Designing a minibinder against the endoribonuclease YbeY

Target, YbeY from Pseudomonadota: MSEGPSIIENTLEFENCTIYLSNEYSTELNFDYKNITKKTVKELLNTLKCPKAESFELSMKLSDNDTVQQLNKQYRGKDYPTNVLSFEEDLDDQFADFMDEDEPTYIGDIIFAVPVVLQQAQEQNKPVEEHFAHLVAHSILHVFGFDHIDEHEAQVMEDLEIKILQRLQIANPYIER

Starting binder: MLTEEELYEKFLELKEEYEEVIKNYSSDITPVDITQRVIDLLSENKDNFDSKVLKALAREFRVFQRKYALYLYLFKKR

In silico complex, binder last:
């Protein structure tokens, strides 16, 4: 049994945010996930008007269905691969004595099941770039804490997603056509 | 006692061991154990080095760990 492909890693830097992006799925993806992520996060940060005094770090990983399914089962009790999972584990807590007060806050990890993302884009008859941009915006907003909310707060989150995507010239994903 | 180079060599050995523990699923030693050894190495050398040196190593390890976050989540459930 051969080992899986090499991990492709990128560090995406923004004024108040750093994203550690890794592709653990395949070197032969048909869409520019790095550039899409950069553009989407830029517009997300502009839309949220994040406080300049606070800096954030998070990781984003492109993975396979088996890995995401195992995580979904282990942590959510659902035995199927969902398109994206997020985790808010504080990996930095053990290093508190060796951190400056102004160091970025590590806010979480986001893992995509690439085959599910590709399949959903096909089923919805939309470019994978647009579907992935939506999932990037959606997942980051969840990590920022927009996901604990009832019907009203869910609409607030969707409105932000629509606004971010509009700035990327991507149609509202919540309108059936 | 330790030079900065010797400190960094010990630090690199711990990073390599961390990767081996992550990839070698049957190990009795966990990634948490290795992380504690990194913290111990830095703590033992607080008086020997500028705090900026120790904080730089800590940050390097934290960034390095993010590469393996997926495996850490999978590992915890075994």
């Amino acid at each position: 049994m051969s080992e899986g492909p090499s991990i492709i890693e990128n560090t995406l830097e923004f004024e108040n945010c750093t994203i550690y992006l890794s592709n653990e799925y395949s070197t032969e993806l048909n869409f520019d996930y790095k550039n899409i992520t950069k553009k989407t996060v830029k517009e997300l940060l502009n839309t949220l008007k994040c406080p300049k005094a606070e800096s954030f770090e998070l990781s984003m990983k492109l993975s396979d269905n088996d890995t995401v399914q195992q995580l979904n089962k282990q942590y959510r009790g659902k035995d199927y691969p969902t398109n994206v999972l997020s985790f808010e584990e504080d990996l930095d807590d053990q290093f508190a004595d060796f951190m400056d007060e102004d160091e970025p806050t590590y806010i979480g990890d986001i893992i995509f099941a690439v085959p599910v993302v590709l399949q959903q884009a096909q089923e919805q008859n939309k470019p994978v770039e647009e579907h992935f941009a939506h999932l990037v915006a959606h997942s980051i907003l969840h990590v920022f804490g927009f996901d604990h909310i009832d019907e009203h707060e869910a609409q607030v989150m969707e409105d932000l997603e629509i606004k971010i995507l509009q700035r990327l010239q991507i149609a509202n994903p919540y309108i059936e056509r | 006692m330790l030079t900065e180079e010797e400190l960094y060599e010990k630090f690199l050995e711990l990073k390599e061991e961390y990767e081996e523990v992550i990839k070698n699923y049957s190990s009795d030693i966990t990634p948490v154990d290795i992380t504690q050894r990194v913290i111990d190495l830095l703590s033992e050398n607080k008086d020997n080095f500028d705090s900026k040196v120790l904080k730089a190593l800590a940050r390097e390890f934290r960034v390095f760990q993010r590469k393996y976050a997926l495996y850490l989540y999978l590992f915890k459930k075994r």

Every structure, and every gain, loss or tie in binding, is a computed estimate rather than a measurement.

The first mutant changes the binder by Ser43Thr, Lys67Trp and Lys76Arg. Ser43, in helix 2, grazes the target's Phe98, while Lys67, in helix 3, and Lys76, in the tail, form salt bridges with its Glu9 and Glu89. The predicted effect on binding is favorable, and all three changes are kept. Thr43 and Arg76 behave like their predecessors, but Trp67 spreads over the target's Glu9, Asn10, Tyr20, Leu21 and Ser22 and makes a backbone hydrogen bond to its Lys61. A broad ring covering this strand surface is the likeliest source of the gain.

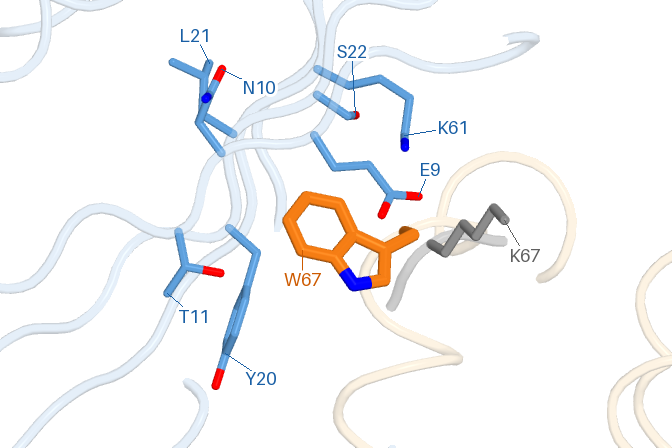
Lys67Trp near the target's Glu9, Tyr20 and Ser22, with the old side chain gray, the new one orange and target residues blue. Throughout, dashed lines are the polar contacts of just the one model drawn; the discussion ignores those that don't recur across predictions.

Next come Leu42Ala, Leu54Ile and Lys77Gln. Both leucines rest against the target's Phe98, from helices 2 and 3, while Lys77 has no lasting contact. When these changes enter the best design so far, predicted binding is greatly weakened. No reliable complex emerges. Shortening one leucine and reshaping the other may spoil the seat for the target's aromatic ring.

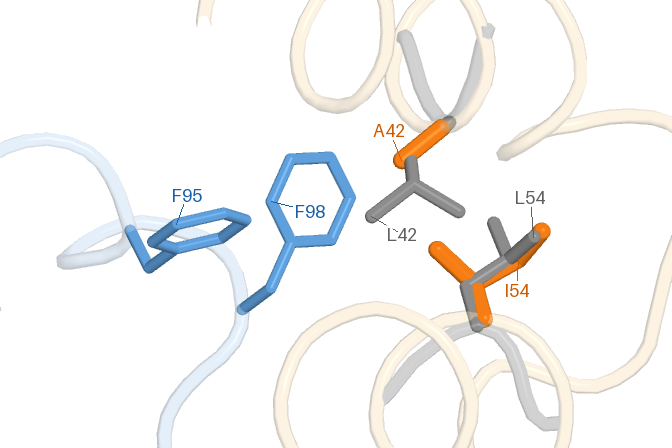
Leu42Ala and Leu54Ile, overlaid on the earlier pose, beside the target's Phe95 and Phe98.

Leu72Gln and Phe75Gly alter the binder's tail, where Leu72 brushes the target's Leu91 and Phe75 has no steady partner. This mutant is the stronger predicted binder and becomes the best design so far. Neither new residue holds a contact, so the contacts do not explain the gain. Shedding hydrophobic side chains that had little to do may help.

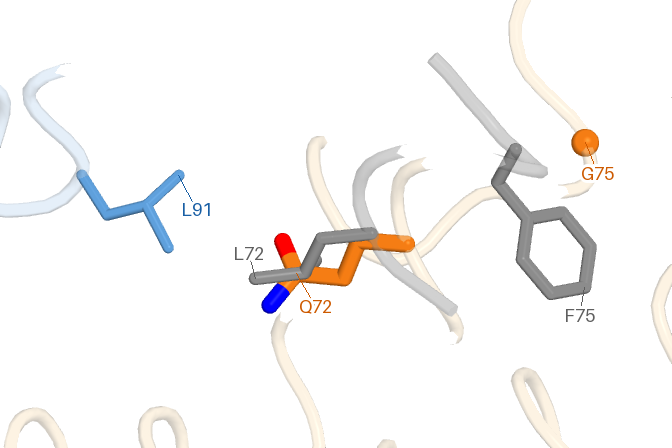
Leu72Gln and Phe75Gly with the target's Leu91.

Consider Trp67Lys, Ala69Pro and Leu70Phe. The binder's Trp67 covers the patch around the target's Tyr20, Ala69 touches its Asp109, and Leu70 meets its Lys61 and Ile111. With these changes in place, the binder is predicted to fall far short of the best design so far. Lys67 regains the salt bridge to the target's Glu9 but abandons Tyr20, Leu21 and Ser22. Pro69 adds the target's Lys61, and Phe70 adds its Leu71, Phe87, Asp109 and Ile110, although the binder's Tyr73 loses Asp109. Losing the tryptophan is a plausible cost, and extra contacts evidently do not guarantee a better design.

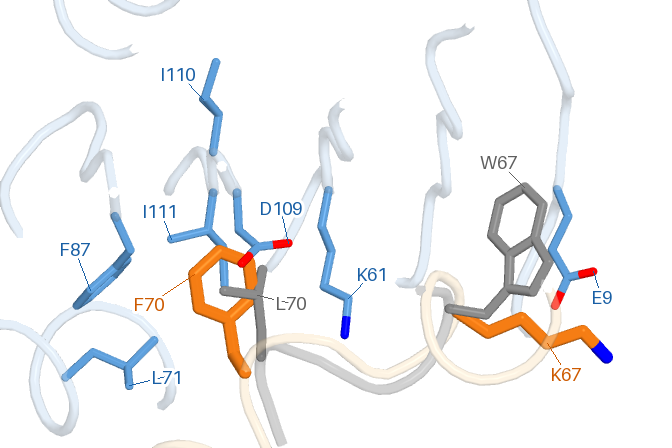
Leu70Phe and Trp67Lys among the target's Glu9, Lys61, Phe87 and Ile111.

Another mutant combines Arg59Tyr, Arg66His and Leu70Phe. Both arginines, in helix 3, pair with the target's Glu57, Arg66 also pairs with its Asp92, and Leu70 lies against its Lys61 and Ile111. We'd expect binding to be much weaker than that of the best design so far. Tyr59 and His66 offer Glu57 only hydrogen bonds, and Phe70 sits as it did in the previous mutant. Removing positive charge from an acidic patch probably hurts, though the phenylalanine may share the blame.

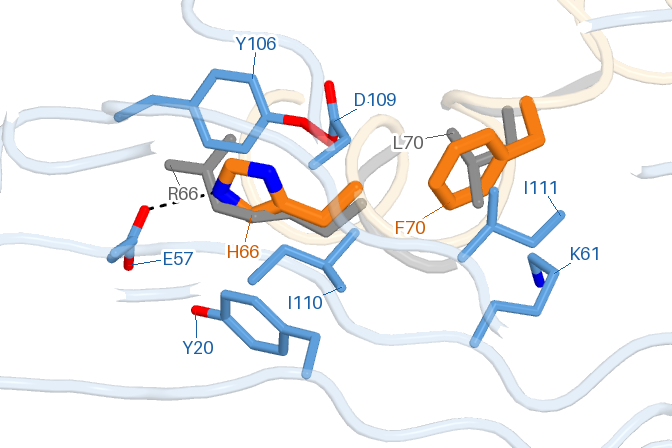
Leu70Phe and Arg66His with the target's Tyr20, Glu57, Tyr106 and Ile111.

Arg59Lys and Gly75Ser replace the binder's Arg59, a partner of the target's Glu57, and Gly75, which has no steady contact. The computed effect is strongly unfavorable. Lys59 bridges to the target's Glu57 and Glu103, but the binder shifts, loosening its hold on Gln94 and Phe98 and bringing its own Glu60 near the target's like-charged Glu9. Since Ser75 stays clear of the target, the result suggests that position 59 needs arginine's shape as well as its charge.

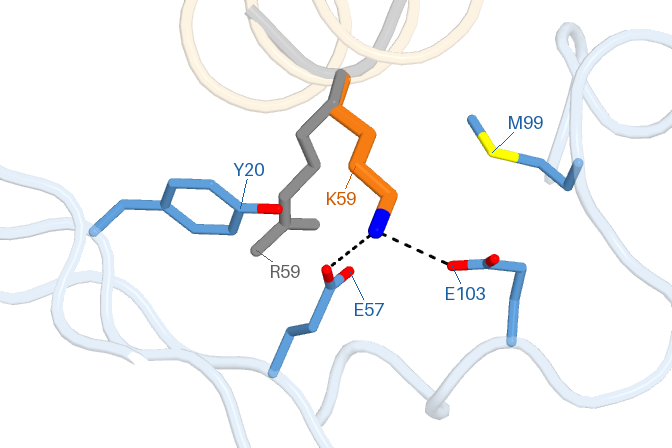
Arg59Lys near the target's Glu57, Met99 and Glu103, with the old binder overlaid on the new pose.

Now take Gln65Met and Ala69Pro. Gln65, in helix 3, only skims the target's Phe95, and Ala69, just past the helix, touches its Asp109. Introducing the pair improves predicted binding, and both are carried forward. Met65 packs against Phe95, and Pro69 contacts the target's Ser59, Lys61 and Asp109. The tail rearranges, with the binder's Tyr71 reaching the target's Leu71. Methionine suits an aromatic neighbor and proline may stiffen the loop, but their contributions cannot be separated.

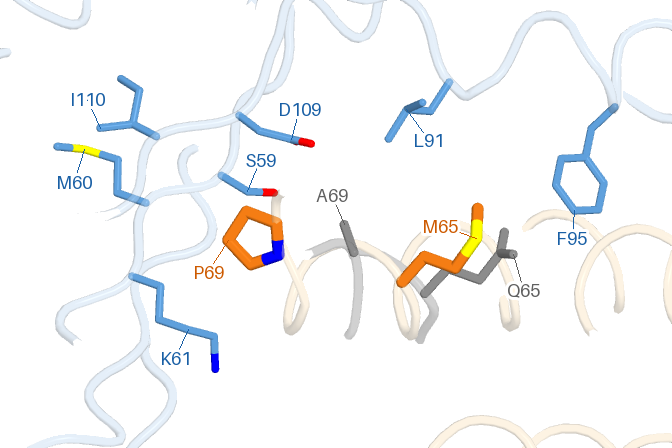
Ala69Pro and Gln65Met with the target's Ser59, Lys61, Phe95 and Asp109.

Arg62His and Pro69Thr follow. The binder's Arg62 lies against the target's Phe95 and Met99 and forms salt bridges with its Asp92 and Glu103, while Pro69 rests on its Ser59, Lys61 and Asp109. This mutant is by far the weaker predicted binder, and its placement is uncertain. Histidine is shorter than arginine and mostly neutral, so it probably cannot span the acidic partners. Threonine may also loosen the loop.

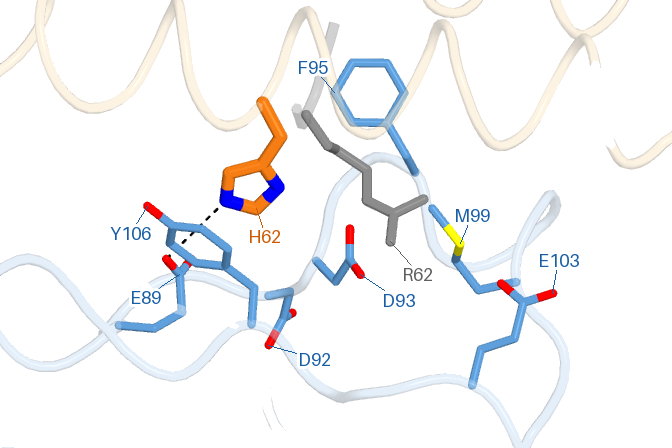
Arg62His amid the target's Asp92, Phe95, Met99 and Glu103.

Arg59Glu and Arg66Glu reverse two binder charges. Both arginines contact the target's Tyr20 and Glu57, and Arg66 also reaches its Ser59, Asp92 and Tyr106. So changed, the binder is predicted to perform far below the best design so far. It finds no dependable pose, presumably because glutamates would be repelled by the acids that attracted the arginines.

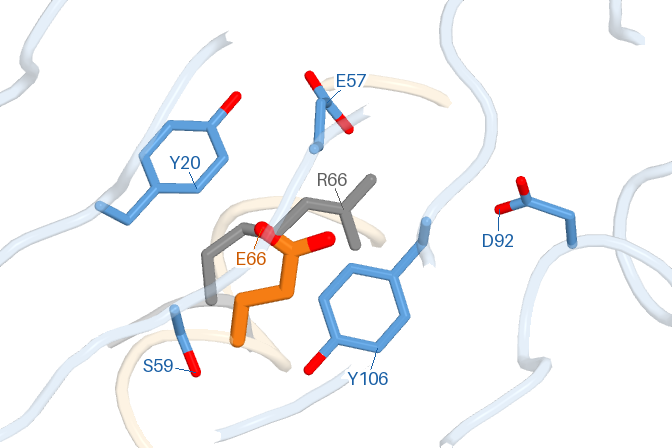
Arg66Glu with the target's Tyr20, Glu57, Asp92 and Tyr106.

Arg59Pro comes with Leu70Lys. The binder's Arg59 bonds to the target's Tyr20 and Glu57, and Leu70 now nestles among its Leu71, Tyr75, Leu85, Phe87, Asp109 and Ile111. We'd expect much weaker binding than for the best design so far. The model cannot place this binder with confidence. Proline may distort helix 3 as well as removing a salt bridge, and lysine would bring charge into a largely hydrophobic pocket.

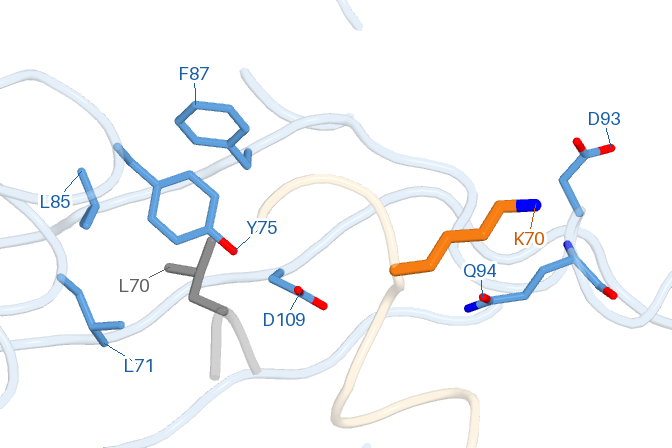
Leu70Lys, overlaid on the earlier pose, among the target's Leu71, Tyr75, Leu85 and Phe87.

Tyr25Phe and Arg59Leu both remove polar groups from the binder. Tyr25, in a loop, touches the target's Gln70, and Arg59 holds its Tyr20 and Glu57. The prediction is strongly unfavorable. Phe25 has no steady contact, Leu59 meets the target's Met99 instead, and the binder moves. Its Arg62 takes up the target's Glu57, apparently a poor substitute for having Arg59 there.

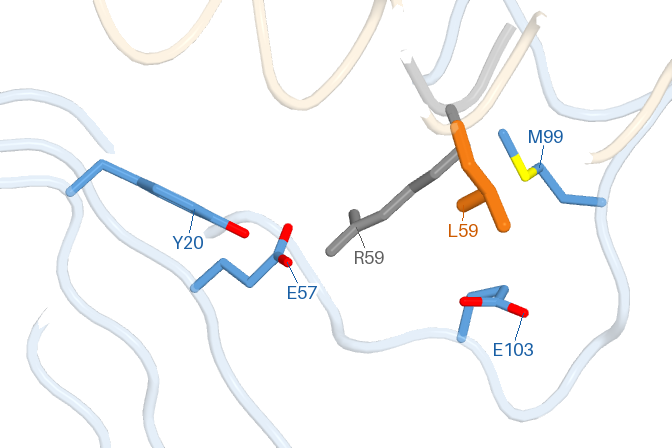
Arg59Leu with the target's Tyr20, Glu57 and Met99.

Trp67Lys, Leu70Pro and Tyr71Lys alter a short stretch of the binder. Trp67 covers the target's strands and Leu70 fills the pocket, while Tyr71 hydrogen-bonds to the target's Glu24 and leans on its Lys61, Thr67 and Leu71. When these are introduced, modelled binding is sharply weakened. Both lysines make only glancing contact, Pro70 retains just the target's Phe87 and Asp109, and the shifted binder's Val63 and Arg66 leave the target's Tyr20. The stretch seems to depend on its large hydrophobic side chains.

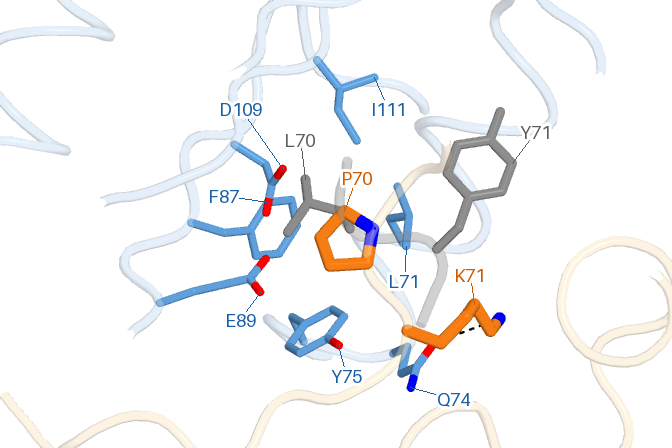
Leu70Pro and Tyr71Lys near the target's Leu71, Tyr75, Phe87 and Asp109.

Leu42Tyr and Tyr71Arg change a binder residue touching the target's Phe98 and one bonded to its Glu24. Compared with the best design so far, this mutant is the weaker predicted binder. Tyr42 still meets Phe98, but the binder's Ala58 no longer does, which hints at crowding. Arg71 gains a salt bridge to Glu24 and a hydrogen bond to the target's Thr67, yet sits near its positive Lys61 and gives up packing on its Leu71. The new bonds may not repay those costs.

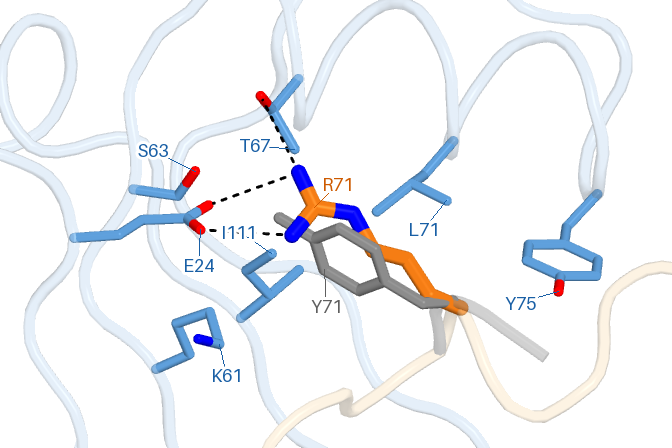
Tyr71Arg with the target's Glu24, Lys61, Thr67 and Leu71.

Trp67Lys and Leu70Phe return as a pair, replacing the binder's ring on the target's strands and its leucine in the pocket. With them in place, the binder is predicted to underperform the best design so far by a wide margin. Lys67 keeps only the target's Glu9. Phe70 touches its Lys61, Leu71 and Ile111 but lacks leucine's contacts with Tyr75, Leu85, Phe87 and Asp109. Either change could be responsible, and the pair suggests that proline was not the problem when all three appeared together.

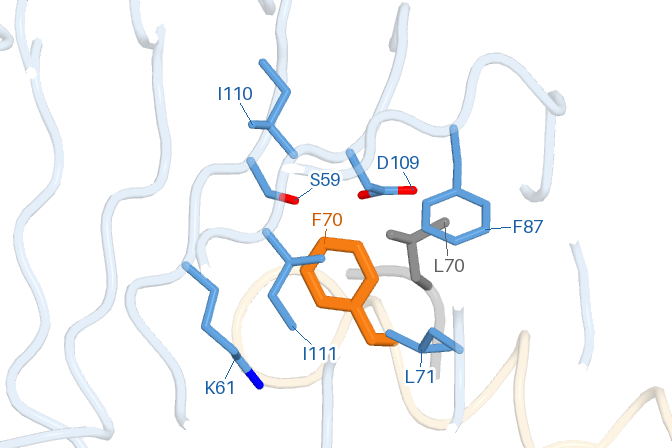
Leu70Phe with the target's Lys61, Leu71, Phe87 and Ile111.

Thr35Tyr and Leu70Tyr replace the binder's Thr35, which meets the target's Phe95 from helix 2, and the pocket leucine. For this mutant, we'd expect weaker binding than for the best design so far. Tyr35 adds the target's Leu91 and Gln94, with a hydrogen bond to the Leu91 backbone. Tyr70 leaves the pocket for the target's Glu89 and Leu91, which probably outweighs anything gained at position 35.

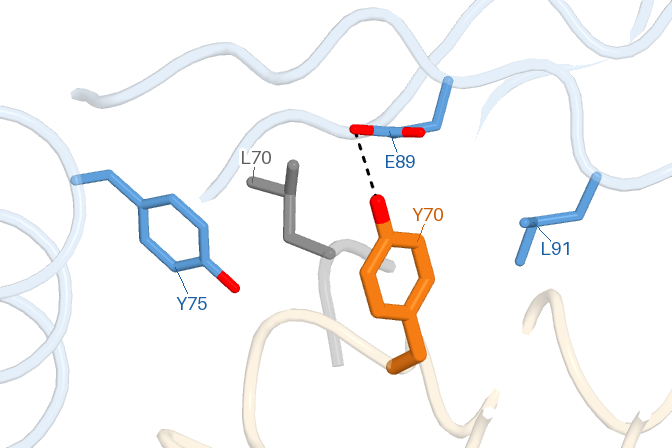
Leu70Tyr near the target's Tyr75, Glu89 and Leu91, with the old binder overlaid on the new pose.

Thr43Ile, Arg59Val and Tyr73Gly are made together. The binder's Thr43 grazes the target's Phe98, Arg59 bonds to its Tyr20 and Glu57, and Tyr73 rests against its Tyr75. The predicted effect is strongly unfavorable, and no convincing complex forms. Valine cannot make the arginine's bonds and glycine removes an aromatic contact, so either could account for the loss.

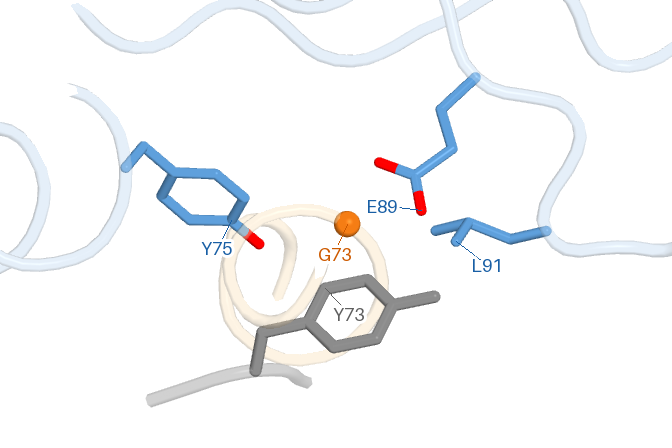
Tyr73Gly, overlaid on the earlier pose, with the target's Tyr75, Glu89 and Leu91.

The best design overall carries Ser43Thr, Gln65Met, Lys67Trp, Ala69Pro, Leu72Gln, Phe75Gly and Lys76Arg. It is predicted to bind far better than the starting binder, with a confidently modelled interface.

Final binder: MLTEEELYEKFLELKEEYEEVIKNYSSDITPVDITQRVIDLLTENKDNFDSKVLKALAREFRVFMRWYPLYQYLGRKR

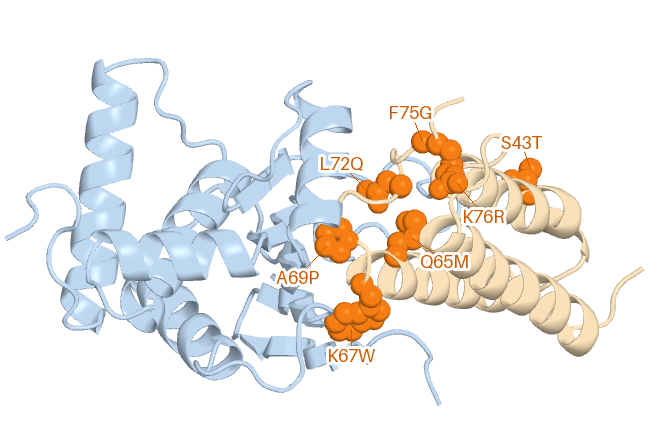
The final complex, with the target pale blue, the binder pale orange and side chains that differ from the start as orange spheres.

The predictions favor a binder that cradles the target's Phe95 and Phe98 with snug, mostly nonpolar side chains, including Ile39, Leu42, Leu54, Ala58, Phe61 and Met65. They favor arginines at binder positions 59, 62 and 66, facing the target's Glu57, Asp92 and Glu103. Beyond these, they favor tryptophan at 67 over the strands around the target's Tyr20, proline at 69, leucine at 70 in the pocket by the target's Leu85, Phe87 and Ile111, and tyrosine at 71 near its Glu24 and Leu71. Positions 72 and 75 need no hydrophobic bulk.

The predictions disfavor replacing those arginines, even with lysine at 59, resizing Leu42, putting positive charge at 67 or 71, and exchanging Leu70 for an aromatic, charged or proline residue. Since every mutant combines changes, these preferences are inferences, best supported at positions 59 and 70, where varied replacements all accompany weaker predicted binding.